The binder, a nanobody, covers a patch of beta strands and adjoining loops on a UvrD-like helicase C-terminal domain-containing protein from Paenibacillus. All structures and binding effects here are computed, so however plausible, they remain unmeasured predictions.

Target: MALESPNEFIVLDTFFVQGRGFVFCTTLPEEYEGKISVYNELVFDNHEKYTVIAIERARSSIGLSRNIGILIRGDLKQDKSFYYKKKFKII

Starting nanobody: QVQLQESGGGLVQPGGSLRLSCAASGSISNIHRVGWYRQTPGNQRELVATIVLKDFIYYADSLKGRFTISRENAENTVYLQMNSLKPEDTAIYYCKYVLEDSSGELPDYWGQGTQVTVSS

Co-folded model of the target and the binder:
């Protein structure tokens, strides 16, 4: 898996949350300083797009984790396993 | 290769508490995600709680802070503390492990389930 540019993300997991929808998990790059907001779009290398409807960030005993969950609108266009290690940008 | 054993289910009164355990044995390496699901008759399994990448925890919205997932790393055991139980929590509870295997795939493994019954 290639190293990320500062604005490129990798799917580390994909799962469904009852009552909420599908979530892409990723880790914010160490140099990442941008903001991810509701209604931003995830854009994958295969040109699939997903609209952000919520962003959650884990907390630990040492502060906020760089691991985030991105809740998207609608259904996945591929099986969940397809997304593992796929790259995306947020616009 | 991987065997999961749930325990801790049973009959409890509304408002009560139960602690479910899921012990994993066999070839356990590179744990990617662990979690608990539940199923009622005629319905698909639904996610209750999961720990992703060691520290990201997700809960189903309907739980409203009543359940807590945790993990004991030294024993490959995941727990679900269930408090303020309600009759609608009655279900078969399954644990699930997702491991990354040597080929980079993410196979999942399910336990056989433990019944939780909350009697009104």
């Amino acid at each position: 898996m290639a190293l990320e540019s500062p604005n490129e993300f990798i799917v580390l997991d994909t799962f469904f949350v009852q009552g909420r929808g599908f979530v892409f998990c990723t880790t914010l790059p160490e140099e990442y300083e941008g903001k991810i907001s509701v209604y931003n779009e995830l854009v994958f290398d295969n040109h699939e797009k997903y609209t952000v409807i919520a962003i959650e960030r884990a907390r630990s005993s040492i502060g906020l984790s760089r691991n985030i969950g991105i809740l998207i609108r609608g259904d996945l266009k591929q099986d969940k396993s397809f997304y593992y290690k796929k790259k995306f940008k947020i616009i | 290769q991987v065997q999961l054993q749930e325990s801790g289910g049973g009959l409890v009164q509304p408002g009560g508490s139960l602690r479910l355990s899921c012990a994993a044995s066999g070839s356990i390496s590179n744990i990617h995600r662990v979690g608990w699901y539940r199923q009622t008759p005629g319905n698909q399994r639904e996610l209750v709680a999961t720990i992703v990448l060691k520290d990201f925890i997700y809960y189903a919205d309907s739980l409203k802070g009543r359940f807590t997932i945790s993990r004991e790393n030294a024993e490959n055991t995941v727990y679900l503390q269930m408090n303020s139980l309600k009759p609608e929590d009655t279900a078969i509870y399954y644990c699930k492990y997702v491991l990354e295997d040597s080929s980079g795939e993410l196979p999942d493994y399910w336990g056989q389930g433990t019944q939780v019954t909350v009697s009104s």

Numbering runs sequentially along each chain. Substitutions are always in the binder, and each variant is compared with the parent sequence, the best design so far.

Binder R33 forms a salt bridge with target D13. Does the R33->N variant outperform the parent sequence?

Result: No, it is predicted to underperform. No reliable binding pose emerges, perhaps because short, neutral asparagine cannot replace the charge pairing.

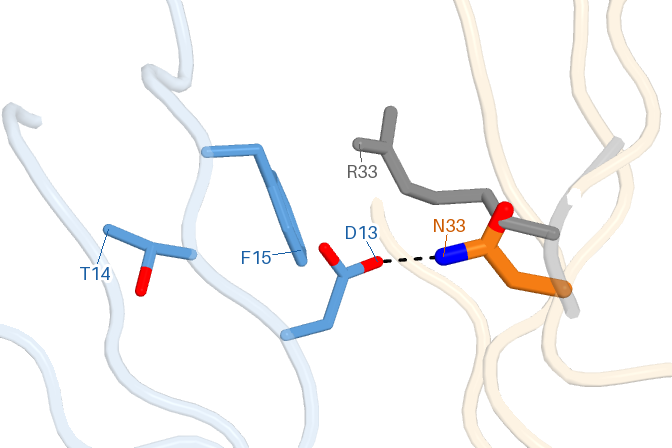
R33->N near target D13, T14 and F15, with the old side chain gray, the new one orange and target residues blue. In every panel, a dashed line is a polar contact in that particular model; a bond that most other predictions lack is treated as absent in the text.

Binder Y59 grazes target V17. Were the binder to carry Y59->S, how would it fare?

Result: Likely on par with the parent. Serine makes no lasting contact, and binder Y58 loses its hydrogen bond to target E56, apparently at little cost.

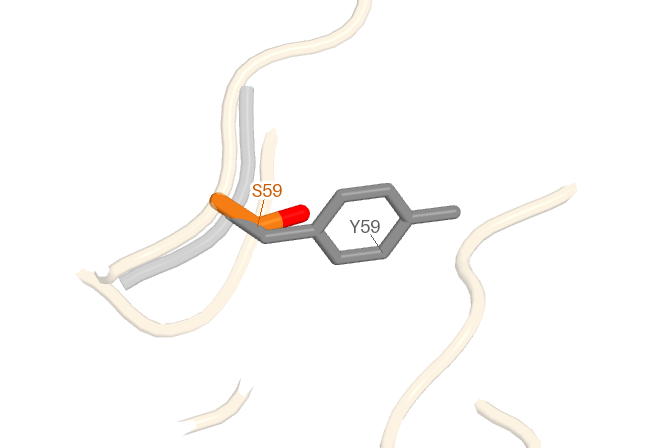
Y59->S, with no target residue close enough to draw.

Binder H32, in CDR1, hydrogen-bonds to the target's L12 backbone and rests against Y84. Which way does H32->N move binding?

Result: Upward: predicted binding improves, and this becomes the parent sequence. Asparagine keeps the backbone bond but leaves Y84. Binder R33 now lies against target F15, and binder D55 against A58, while other contacts lapse, so the cause is unclear.

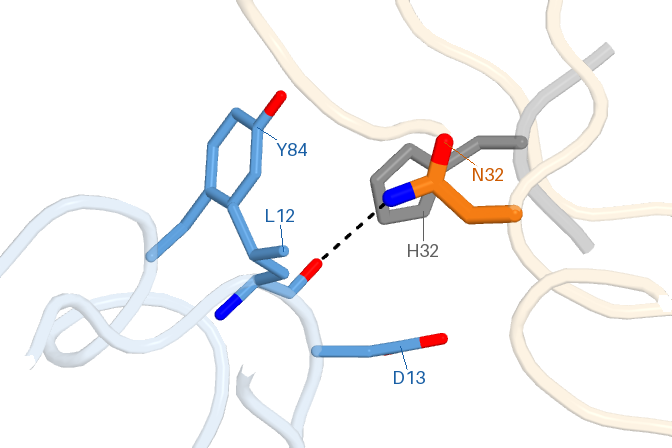
H32->N near target L12, D13 and Y84.

Binder L53, in CDR2, sits against target L12 and N67, with a backbone hydrogen bond to the latter. Does L53->I make a weaker binder?

Result: Yes, far weaker by prediction. The model finds no dependable pose. Isoleucine is equally hydrophobic, so its shape probably fits poorly.

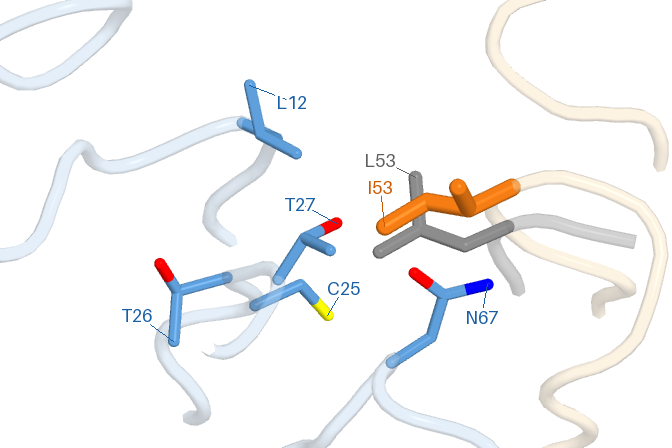
L53->I near target L12, C25 and N67.

Besides L53 and the peripheral Y59, the binder offers F56, which lies against target C25, A58, N67, I68 and G69. What happens with L53->V/F56->L/Y59->V?

Result: Binding probably stays level. V53 retains leucine's contacts, L56 trades target G69 for R57, and V59 has no steady partner. Individual effects could be canceling.

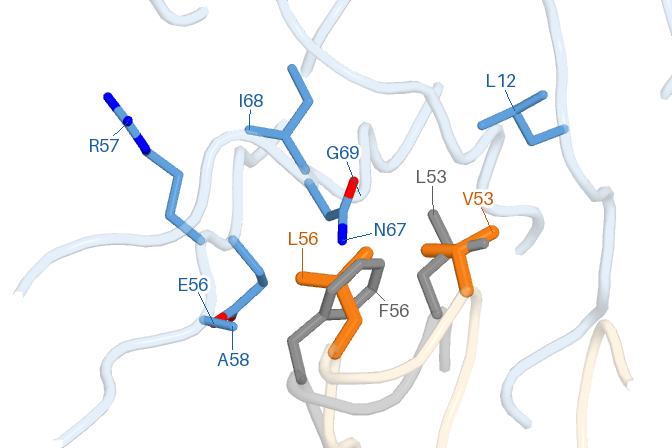
F56->L and L53->V near target L12, R57, N67 and I68.

Binder P107, in CDR3, has no lasting target contact. Is binding preserved with P107->I?

Result: Yes, essentially preserved in the model. Isoleucine also stays clear of the target, which may explain the tolerance.

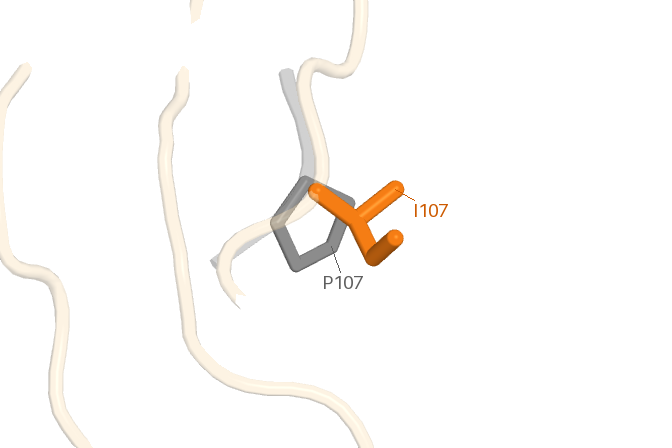
P107->I, with no target residue close enough to draw.

Binder E100 hydrogen-bonds to target Y84 and forms a salt bridge with K85. Does E100->I outperform the parent?

Result: No, they are predicted to perform alike. Isoleucine only brushes Y84. The lost bonds may be worth little, or be offset by new ones from binder N32 to target D13 and binder D55 to N67.

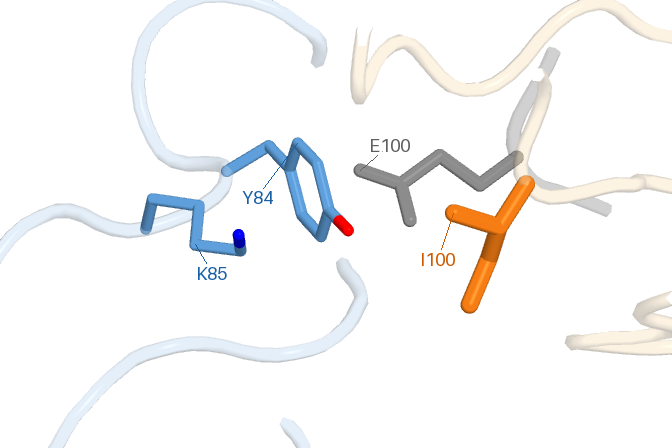
E100->I near target Y84 and K85.

Binder R33 pairs with target D13, binder F56 covers the C25 patch, and binder Y58 contacts F15, V17, V23 and E56. How would R33->D/F56->P/Y58->H fare?

Result: Likely far worse than the parent. No convincing complex forms. Aspartate could repel D13, and the other changes shrink hydrophobic cover, but their effects cannot be separated.

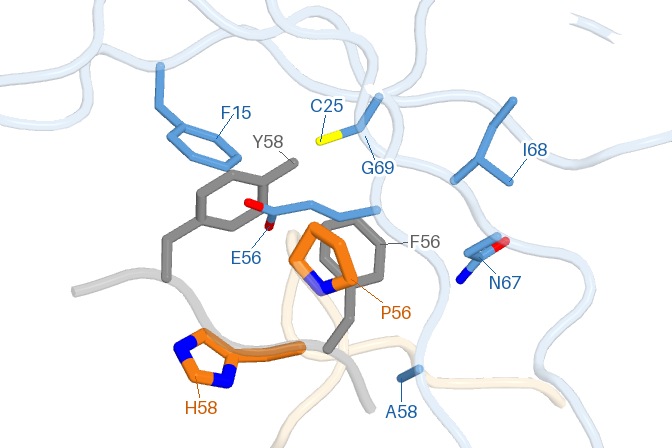
F56->P and Y58->H near target F15, C25, E56 and I68.

Binder N32 bonds to the target's L12 backbone, binder Y58 covers F15 and its neighbors, and binder L106 touches D13 and Y84. In which direction does N32->I/Y58->A/L106->W shift binding?

Result: Downward: predicted binding deteriorates sharply. The pose becomes uncertain. A lost polar side chain, a gap left by alanine or crowding by tryptophan could each contribute.

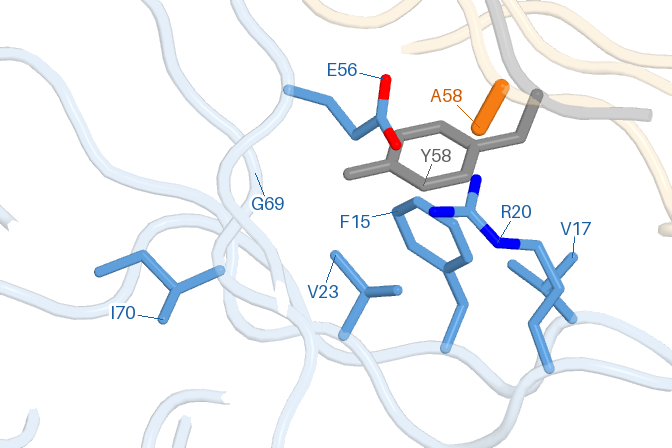
Y58->A near target F15, V17, V23 and E56.

Binder D108 holds no steady contact with the target. Does D108->I weaken binding?

Result: Yes, it is modeled as a weaker binder. Isoleucine finds no partner either, and the small shifts elsewhere do not explain the loss.

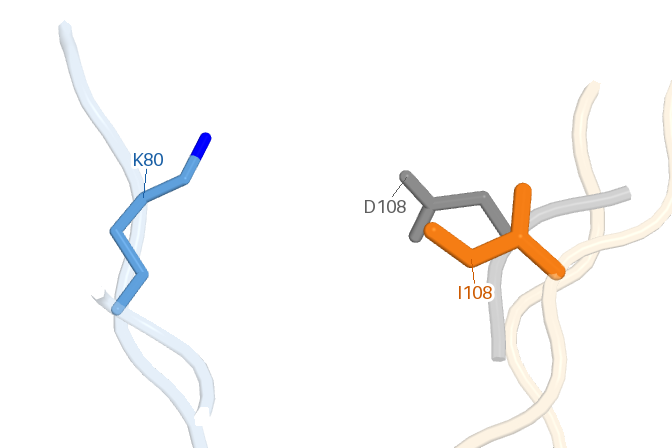
D108->I near target K80.

Binder L53 and F56 both meet target N67, while binder D55 touches A58 and hydrogen-bonds to S65. What happens with L53->S/D55->Y/F56->D?

Result: Binding probably deteriorates greatly. No trustworthy pose remains. Making two hydrophobic contacts polar is a plausible cause, though tyrosine's bulk may also matter.

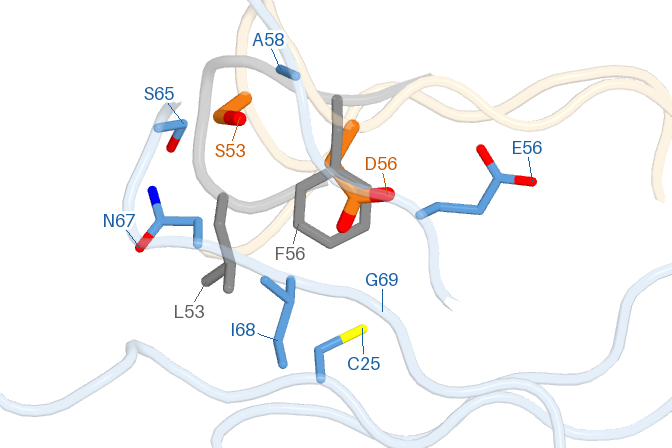
F56->D and L53->S, laid onto the parent's pose, near target C25, N67 and I68.

Binder L106 lies against target D13 and Y84. Is binding preserved with L106->F?

Result: No, it is predicted to be greatly reduced. The binder cannot be placed with confidence, suggesting that a rigid ring does not fit where leucine does.

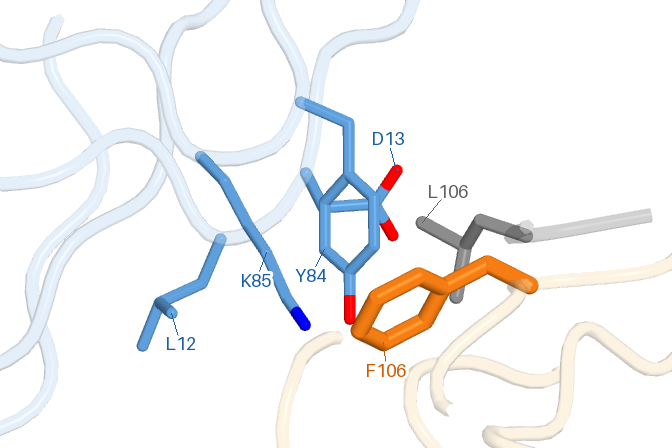
L106->F, laid onto the parent's pose, near target D13 and Y84.

Binder F56 spans target C25, A58 and N67 through G69. Does F56->L alone outperform the parent?

Result: Yes, by a wide predicted margin, and it becomes the parent sequence. Leucine contacts target C25, R57, N67 and I68, while binder V52 reaches D13 and binder D55 bonds to N67. A smaller hydrophobic side chain may let CDR2 seat better. In the earlier triple variant, L53->V, Y59->V or both apparently canceled this gain.

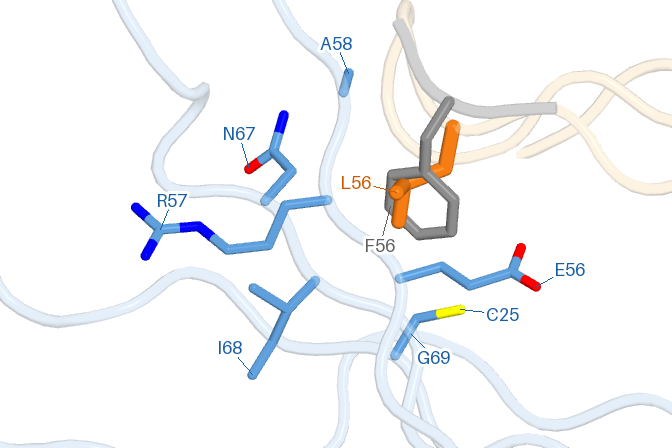
F56->L near target C25, R57, N67 and I68.

Binder S103, in CDR3, has no regular target partner. How would S103->G fare?

Result: Likely on par with the parent. Glycine makes no steady contact either, so little seems to depend on this side chain.

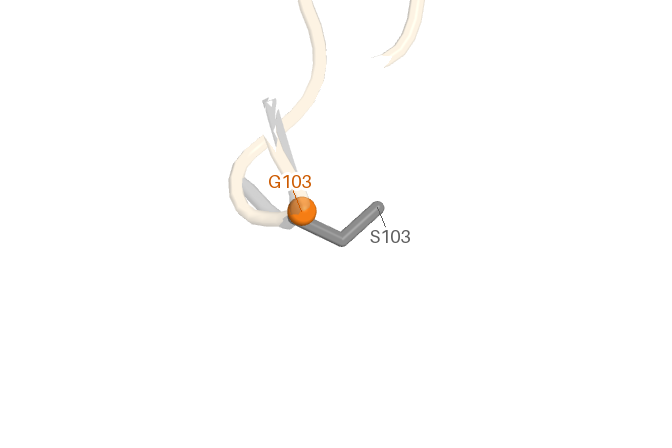
S103->G, with no target residue close enough to draw.

Binder N32 bonds to the target's L12 backbone, binder Y58 meets F15, V17, V23 and E56, and binder P107 stands free. Which way does N32->H/Y58->L/P107->I move binding?

Result: Upward: computed binding improves, and all three substitutions enter the parent sequence. The restored H32 bonds to both target L12 and D13, L58 keeps F15, V23 and E56, and I107 remains free. The binder's G104 backbone now bonds to target Y84, while binder E100 loses its bonds there and to K85. No single substitution can be credited.

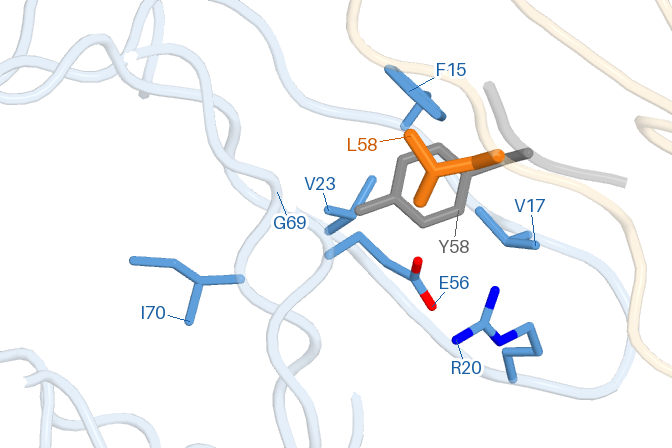
Y58->L near target F15, V17, V23 and E56.

Binder L56 now nestles against target C25, E56, N67 and I68. Does L56->S make a weaker binder?

Result: Yes, much weaker in the prediction. No stable placement is found, probably because serine is too small and polar to cover this patch.

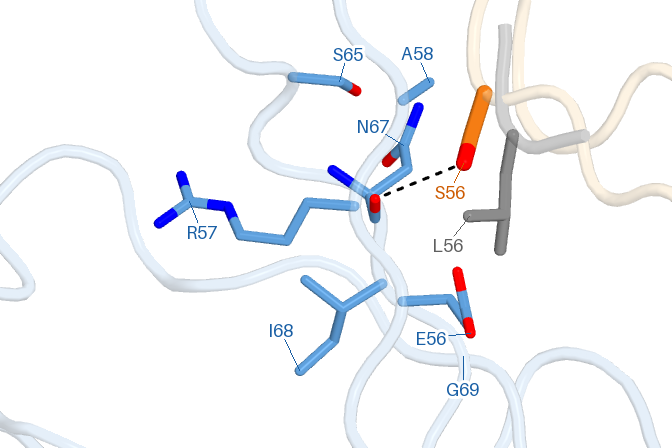
L56->S near target E56, N67 and I68.

Beside that same L56, binder I57 skims target E56; farther off, binder E100 skims Y84. What happens with L56->S/I57->M/E100->D?

Result: Binding probably deteriorates severely. The pose is again unresolved. L56->S does this alone, and the added substitutions do not rescue it.

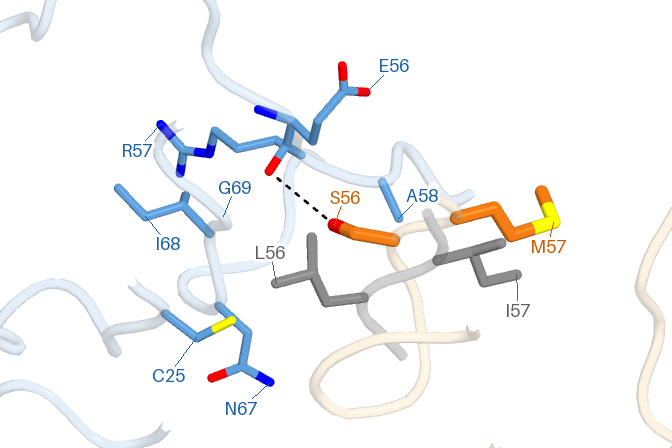
L56->S and I57->M near target C25, E56, N67 and I68.

Binder T50, in CDR2, rests on target F15. Is binding preserved with T50->Y?

Result: No, modeled binding falls steeply. Tyrosine still touches F15, but binder L47 loses that contact, binder L58 loses V23, and binder H32 loses its bond to D13. The ring seems to push its neighbors away, and renewed contacts with target Y84 and K85 do not compensate.

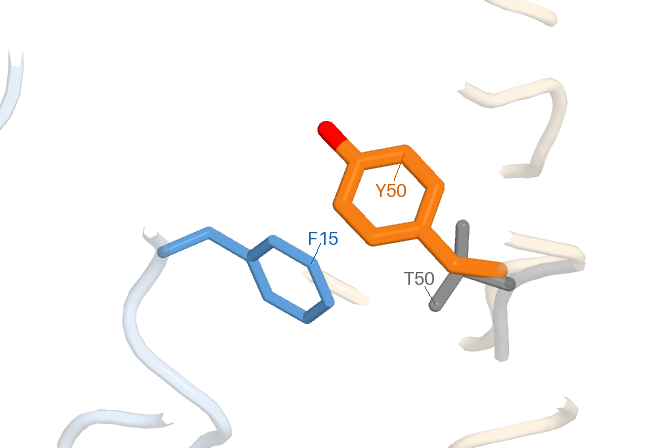
T50->Y beside target F15.

Binder V52 contacts target D13, F15 and C25, binder L56 adjoins C25, and binder L106 leans on Y84. Does V52->I/L56->I/L106->Q outperform the parent?

Result: No, it is predicted to underperform badly. I52 keeps valine's partners, I56 swaps target E56 for G69, Q106 only grazes L12 and Y84, and binder R33 leaves F15. Poorer packing is plausible, but no one substitution can be blamed.

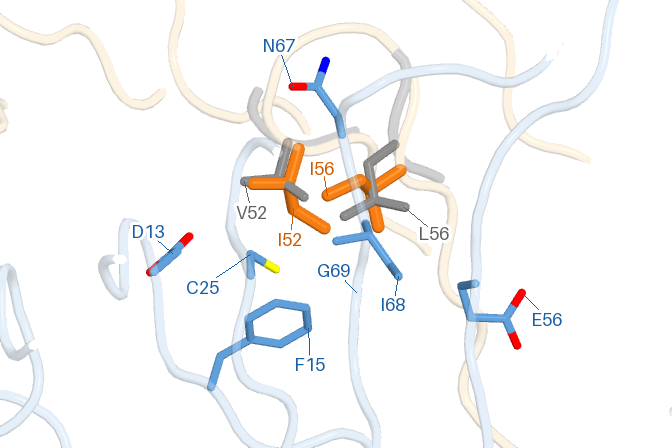
L56->I and V52->I near target D13, F15, C25 and I68.

The best design overall carries F56->L/Y58->L/P107->I, with position 32 back to histidine, and is predicted to bind far better than the start.

Final nanobody: QVQLQESGGGLVQPGGSLRLSCAASGSISNIHRVGWYRQTPGNQRELVATIVLKDLILYADSLKGRFTISRENAENTVYLQMNSLKPEDTAIYYCKYVLEDSSGELIDYWGQGTQVTVSS

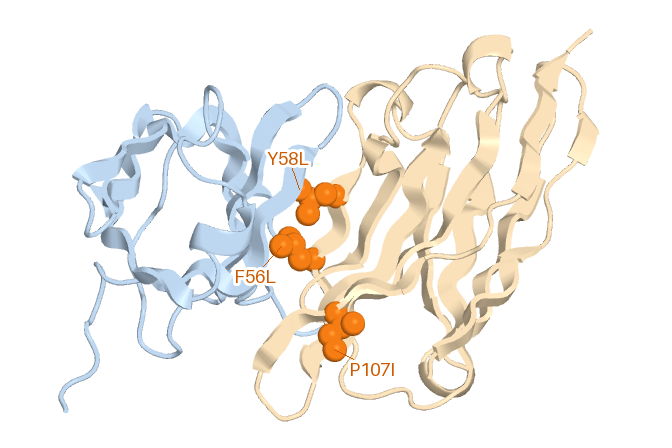
The final complex, target pale blue and binder pale orange, with side chains that differ from the start as orange spheres.

The predictions favor closely fitted, moderately sized side chains over the target's hydrophobic F15, V23 and C25: binder L47, T50, V52, L56 and L58. Leucine at 56 gives the clearest gain, while leucine at 58 is supported only in combination. They also favor leucine at 53, against target L12 and N67, and at 106, against Y84.

Around that core, the preferred design has binder R33 pairing with target D13, histidine or asparagine at 32 bonding to the L12 backbone, and binder D55 bonding to S65 and N67. Framework residues E46, A60 and D61 meet the target's Q18 loop. Binder positions 59, 100, 103 and 107 tolerate the single changes tried. The predictions argue against the rings tried at 50 and 106, serine at 56, asparagine at 33, and isoleucine at 53 or 108, even though 108 makes no steady contact.